A tyrosine on a loop of the target, an Immunity protein 63 domain-containing protein from Flavobacterium, offered both a ring to pack against and a hydroxyl for hydrogen bonding. A 78-residue minibinder was modelled against the surface around it. All structures and outcomes here were computed, and none was checked by experiment.

Target sequence: MQYIIRNRIDNEGKMYRVDIDFIPENLSLSAFFSQINLIYYPDFIIDIYSSSSTGYEYISLRMFSDIDWEDQLWIKSVMGRELCLGEIFLHHEFMGDNIISESLFDKILYDYSIKILDTYKEDNNLNNDYINWYQDENGKKNLHWKKDMIHSLSKLSQKIALEKK

Starting binder: SEFLEKLRAAIKAEEEELANSDLTNKEKRELFLEFLKVEYLKVDKHFKETGDYDEFKENVRELLRAKKEFLEKYPENQ

Computed backbone of the complex, before any changes:
């Protein structure tokens, strides 16, 4: 499986949104990554570092190490088989479901997250009001987001290094 | 918003078409889920063009509401 991570340009010729495309095409997997909530992104990375199941509104992720028999029944009903050791189940409410190895997912997430961080690390990119991803639900900026991203990516990198062994 | 009103109108039209059909509940559910997938792609494209995250969240929540209500109305075992 190959993937391409890139920025997109909005209707005003400015936008630095990050998308991922897979070869062969996998629209549900692409949708999963592109819709990770930017405000809670560092927390999502920490969940993945911890091999913890997680989710947000219309996407969810189930780790083999963190599921019960009811989850396995659900996964079997939609995928035609149970989740196995070292696999994760990805659910998108509209675009469909996927099973992917945890080590591959972690590597893709790291690469995607580096692109996210690079896209928004400069102050001029942070003044892009049409995303408002620095702000919480009350419009206040998250001044620790970059620090939290760097910290969480350091943790994920440690996990990935262990997976190579 | 104008996009959301168009979305609601599209959902209502599809619900009415399926309600007036002689399809099984299983067939109605499958067609409605495929319809919602297409509408999600439109919502996602609109978001990618506008960057308006608050509008995007509202549109996605409308799709979630429509999915839940439709599947409850047409249970697969009936």
């Amino acid at each position: 499986m190959q993937y391409i991570i890139r920025n997109r340009i909005d209707n005003e010729g400015k936008m630095y949104r990050v998308d991922i495309d897979f070869i062969p095409e996998n629209l549900s997997l692409s949708a999963f990554f592109s819709q990770i909530n930017l405000i809670y992104y560092p927390d999502f990375i920490i969940d993945i570092y911890s091999s913890s199941s997680t989710g947000y509104e219309y996407i969810s992720l189930r780790m083999f190490s963190d599921i019960d028999w009811e989850d396995q029944l659900w996964i079997k009903s939609v995928m035609g088989r149970e989740l196995c050791l070292g696999e994760i189940f990805l659910h998108h409410e509209f675009m469909g479901d996927n099973i992917i190895s945890e080590s591959l997912f972690d590597k893709i997430l790291y690469d995607y997250s580096i692109k996210i961080l690079d896209t928004y690390k400069e102050d001029n990119n942070l003044n892009n009001d049409y995303i408002n991803w620095y702000q919480d639900e009350n419009g206040k900026k998250n001044l620790h987001w970059k620090k939290d991203m760097i910290h969480s990516l350091s943790k994920l990198s440690q996990k990935i290094a262990l997976e190579k062994k | 918003s104008e996009f959301l009103e168009k979305l609601r109108a599209a959902i209502k039209a599809e619900e009415e078409e399926l309600a007036n059909s002689d399809l099984t509940n299983k067939e109605k559910r499958e067609l409605f889920l495929e319809f919602l997938k297409v509408e999600y792609l439109k919502v996602d494209k609109h978001f990618k063009e506008t960057g308006d995250y608050d509008e995007f969240k509202e549109n996605v929540r409308e799709l979630l509401r429509a999915k839940k209500e439709f599947l409850e109305k047409y249970p697969e075992n009936q």

That tyrosine, target Y58, lay under F56, V60 and L64 of the binder's third helix. The binder's second helix placed Y40 against target H92, F94 and M95, and ran on past target Q35 toward R8 and R17. The starting design served as the first lead.

## Mutant 1: Y40W+Y53L

Y40W+Y53L was predicted to be deleterious. Binder Y40 had hydrogen-bonded to target H92. Tryptophan kept the packing on H92, F94 and M95 and reached Q35 and Y58, but lost that bond. On helix 3, L53 gave up the tyrosine's hydrogen bond to target N37 and only grazed D129 and W133. Either missing hydroxyl could have mattered.

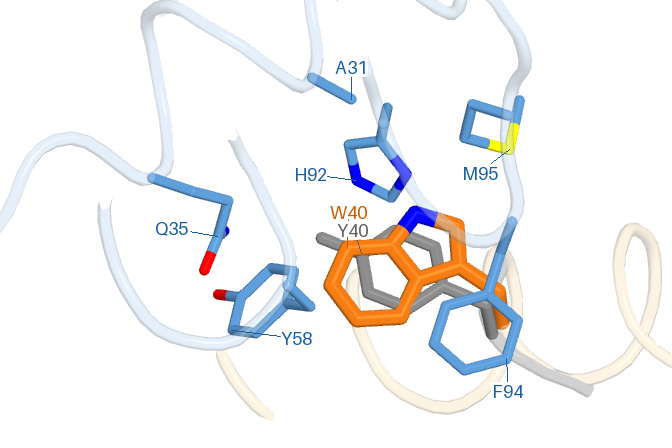
Y40W beside target Q35, Y58, H92, F94 and M95, with the old side chain gray, the new one orange and target residues blue. Here and below, any dashes link polar atoms that lie close in one sampled model; the text counts only contacts that most of the models share.

## Mutant 2: V60A

With V60A, predicted binding was sharply reduced. Binder V60 had packed on target Y58 from helix 3, and the alanine mutant could not be placed with confidence. Removing two methyl groups probably left the ring poorly covered.

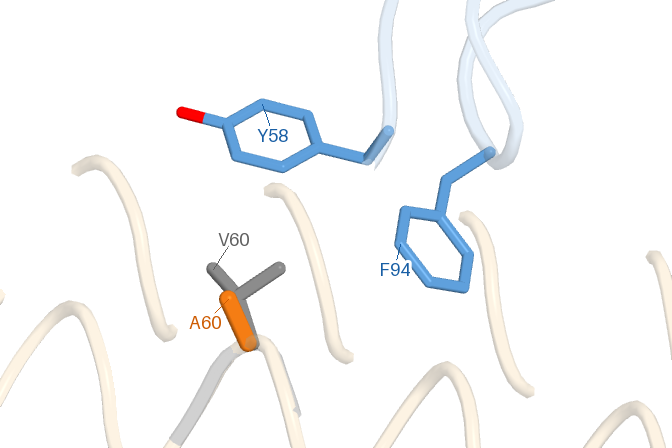
V60A laid onto the lead's pose, near target Y58 and F94.

## Mutant 3: L64M

L64M was predicted to be neutral. One turn beyond V60, methionine kept leucine's contacts with target Y58 and F94 and traded E93 for E57. A flexible hydrophobic chain of similar size apparently served equally well. The current lead kept leucine.

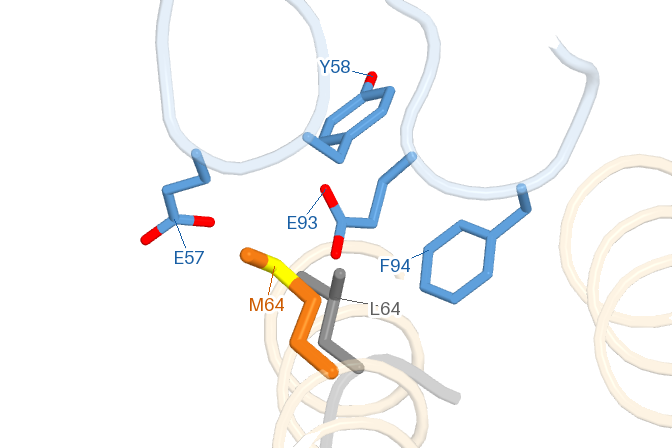
L64M with target E57, Y58, E93 and F94.

## Mutant 4: Y40W

On its own, Y40W was predicted to destabilize the complex severely. No reliable pose emerged to show what replaced tyrosine's packing and its bond to target H92. Together with mutant 1, this suggested that the larger indole suited the spot poorly, though the contacts did not explain why adding Y53L had softened the loss.

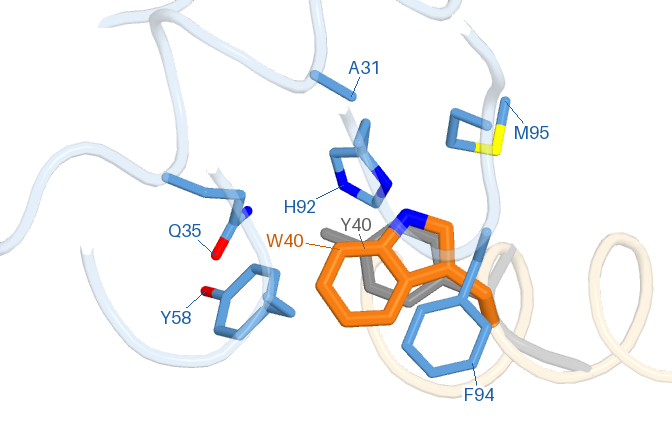
Y40W superimposed on the lead's pose, among target Q35, Y58, H92, F94 and M95.

## Mutant 5: K48E+V60A

Predicted binding was reduced by K48E+V60A. On helix 2, binder K48 had packed on target R8 and made a backbone hydrogen bond to it; glutamate instead formed salt bridges with R8 and R17. A60 still touched target Y58, but binder L64 no longer did, and binder D44 lost its bond to target Q35. The drop was milder than with V60A alone, so the charge pairing may have partly offset thinner packing.

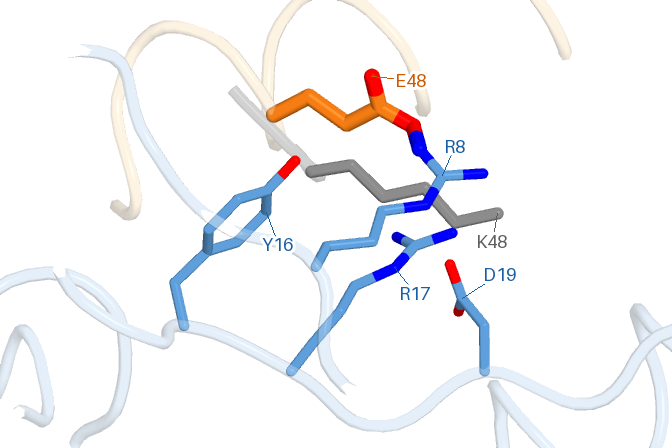
K48E with target R8, Y16, R17 and D19.

## Mutant 6: K48Q+G51H

K48Q+G51H left predicted binding essentially unchanged. Binder Q48 packed on target R17 in place of R8. In the following loop, G51 had only brushed the target, whereas histidine packed on target Y16. The pose also shifted, so the new contacts seemed to be an alternative arrangement of similar quality. Neither substitution was kept.

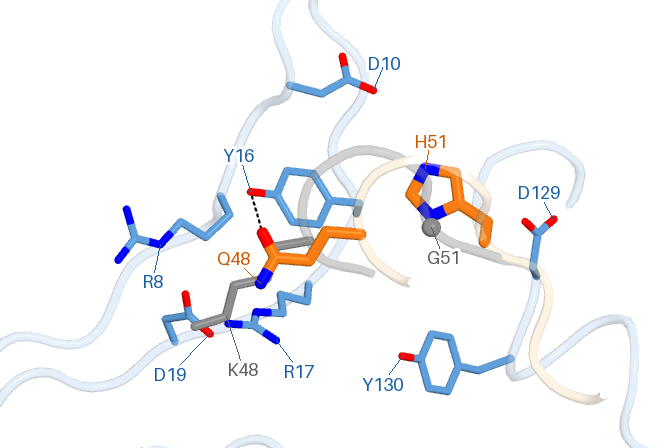
K48Q+G51H near target R8, Y16, R17 and D19.

## Mutant 7: E49D+K67H

The pair E49D+K67H was predicted to be deleterious. Binder E49 had made a backbone hydrogen bond to target N11, while D49 found no lasting partner. On helix 3, K67 had held target E93 through a salt bridge and a bond to its backbone. Histidine, shorter and mostly uncharged, retained only a hydrogen bond. The lost charge pair was a plausible cause, though it was not tested separately.

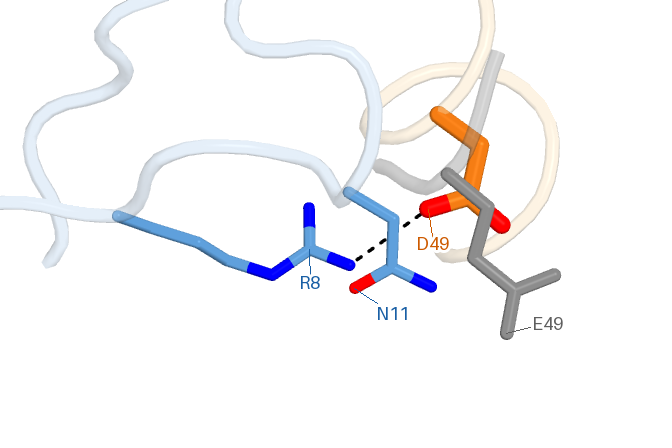
E49D near target R8 and N11.

## Mutant 8: E49D+K57M

E49D+K57M was predicted to stabilize the complex. Binder D49 again had no persistent contact. On helix 3, K57 had also lacked one, but methionine packed on target Y58. Extra nonpolar cover for that ring was the likelier source of the gain, although K57M was never tried alone. This mutant became the current lead, carrying both substitutions forward.

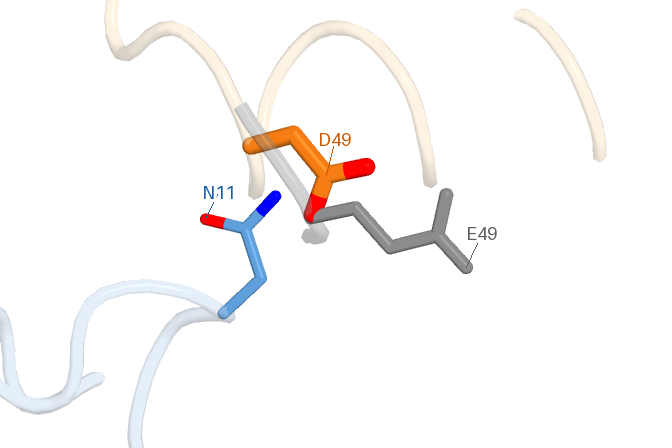
E49D and target N11.

## Mutant 9: K37R+Y40N

Predicted binding fell with K37R+Y40N. Binder K37 had packed on target M95 from helix 2, and arginine made only glancing contact with F94 and M95. N40 still packed on those two but lost target Y58 and H92, including the hydrogen bond. Binder Y53 also lost its bond to target N37. Asparagine was probably too short to span tyrosine's partners, though K37R may have shared the blame.

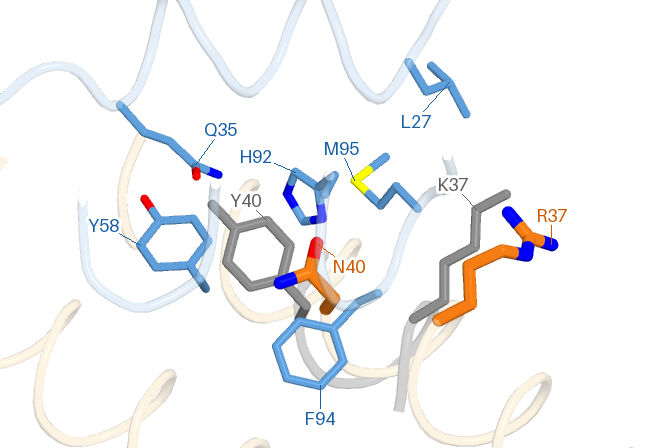
K37R+Y40N with target Q35, Y58, H92, F94 and M95.

## Mutant 10: Y53W+M57K

Y53W+M57K was predicted to be strongly deleterious, and its placement was uncertain. In the current lead, binder Y53 bonded to target N37 and packed on N37 and W133, while M57 covered target Y58. Lysine at 57 had been compatible with a pose in the starting design, so the bulkier tryptophan probably contributed, alone or in combination.

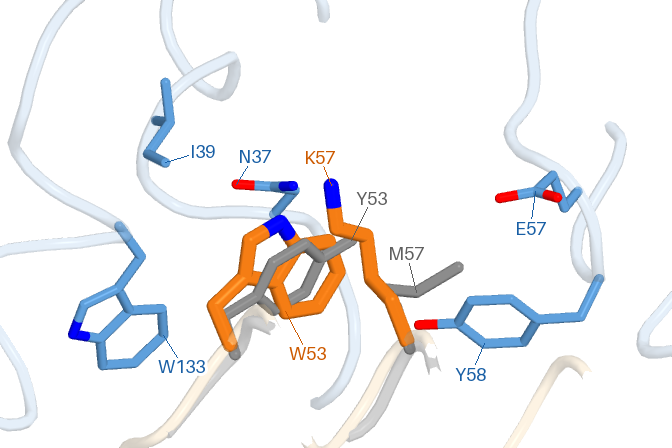
Y53W+M57K laid onto the lead's pose, near target N37, E57, Y58 and W133.

## Mutant 11: L41I

L41I made no appreciable difference to predicted binding. Both isomers packed on target M95 from helix 2, suggesting that this contact was insensitive to where the side chain branched. Leucine stayed.

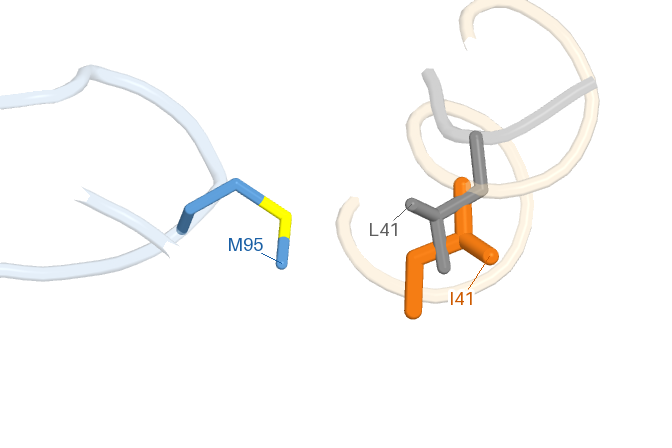
L41I beside target M95.

## Mutant 12: D44L

Predicted binding was improved by D44L. On helix 2, aspartate had hydrogen-bonded to target Q35; leucine packed on A31, S34 and Q35 along a target helix. Binder D49 also gained a salt bridge with target R8, while binder Y53 lost its bond to target N37 and binder L64 its contact with target E57. Although partly polar, the helical patch apparently rewarded nonpolar coverage more than a single hydrogen bond. D44L was carried into the current lead.

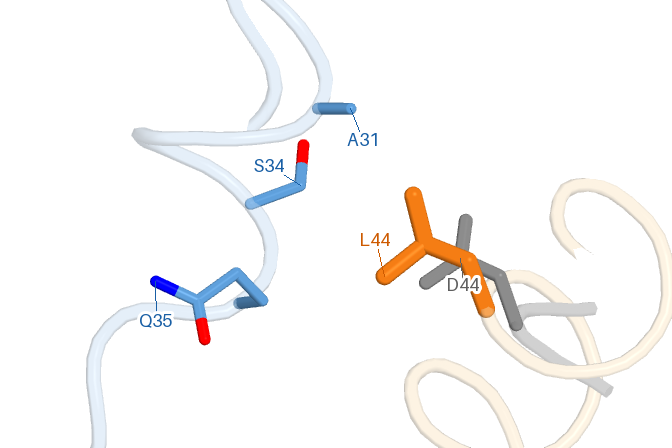
D44L against target A31, S34 and Q35.

## Mutant 13: L44I

L44I was predicted to destabilize the complex. Isoleucine kept target S34 and Q35 but missed A31, and the bridge from binder D49 to target R8 disappeared. New packing elsewhere, including binder F47 on target W133, did not compensate. Leucine branches farther from the backbone, which probably gave it the reach needed here.

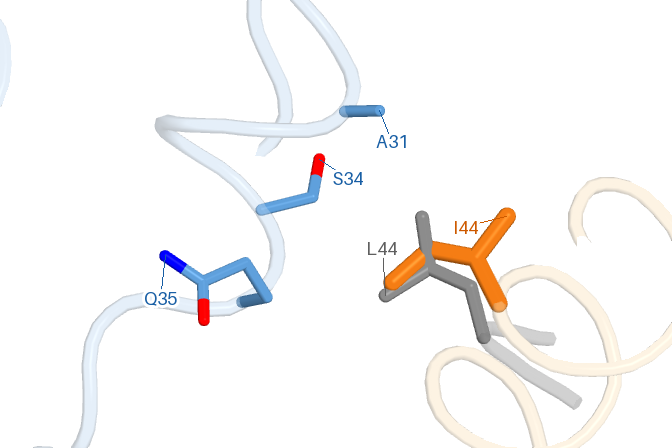
L44I against target A31, S34 and Q35.

## Mutant 14: K48Q+V60W

K48Q+V60W greatly reduced predicted binding. Binder K48 had sat near the like charge of target R8 but formed a salt bridge with target D19; glutamine gave up that bridge and hydrogen-bonded to R8. W60 spread across target E57, Y58 and F94, yet binder Y40 lost target Y58, L44 lost target S34 and D49 lost target R8. Since K48Q had been tolerated in mutant 6, albeit in a different setting, the likelier problem was tryptophan wedging helix 2 out of position.

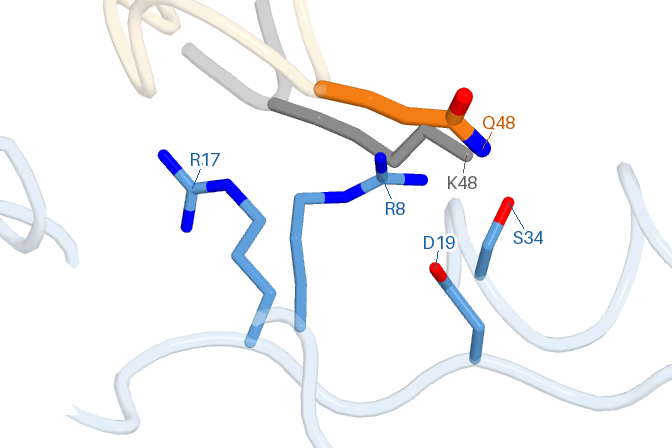
K48Q with target R8, R17, D19 and S34.

## Mutant 15: Y53Q

Y53Q was predicted to be deleterious. Glutamine packed on target N37 as tyrosine had, while binder L44 lost target S34 and binder L64 regained target E57. These small changes did not clearly explain the result, but the ring may have helped to seat the binder. The current lead kept Y53.

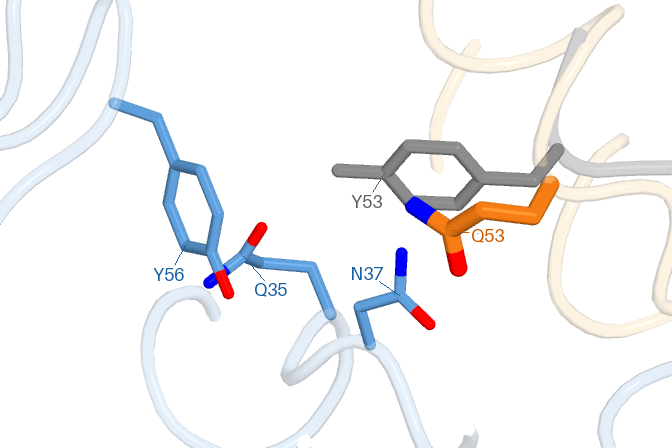
Y53Q near target Q35, N37 and Y56.

## The resulting design

The best design was mutant 12, which differed from the start by D44L+E49D+K57M. Its interface was modelled with confidence, and its predicted binding was greatly improved over the starting design.

Final binder: SEFLEKLRAAIKAEEEELANSDLTNKEKRELFLEFLKVEYLKVLKHFKDTGDYDEFMENVRELLRAKKEFLEKYPENQ

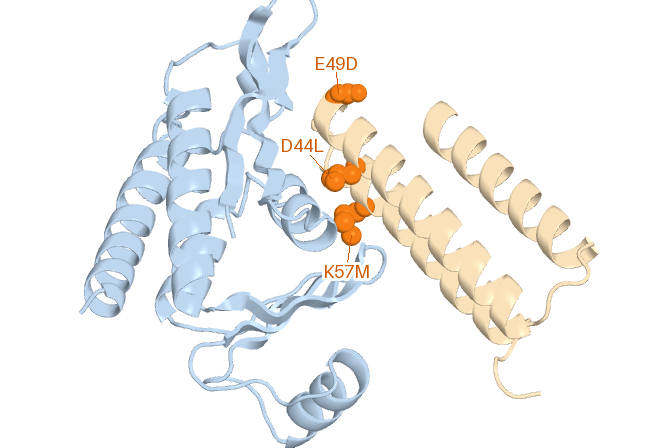
The final complex, with the target pale blue, the binder pale orange and side chains that differ from the start as orange spheres.

## What the target wanted

The predictions favored medium-sized hydrophobic side chains around target Y58 and F94: valine at binder position 60, leucine or methionine at 64 and probably methionine at 57, alongside the untested F56 and L63. They favored tyrosine at binder 40, spanning target Y58, H92, F94 and M95 and bonding to the first two, and tyrosine at 53 against target N37. Leucine was preferred at binder 44, over target A31, S34 and Q35, while either leucine or isoleucine served at 41.

Salt bridges bordered this core, from binder K67 to target E93, R61 to E57, K48 to D19 and D49 to R8, though their individual value was not established. The substitutions to avoid were tryptophan at 40, alanine at 60, isoleucine or aspartate at 44 and glutamine at 53. Tryptophan at 53 or 60, asparagine at 40 and histidine at 67 were also suspect, on the weaker evidence of double mutants.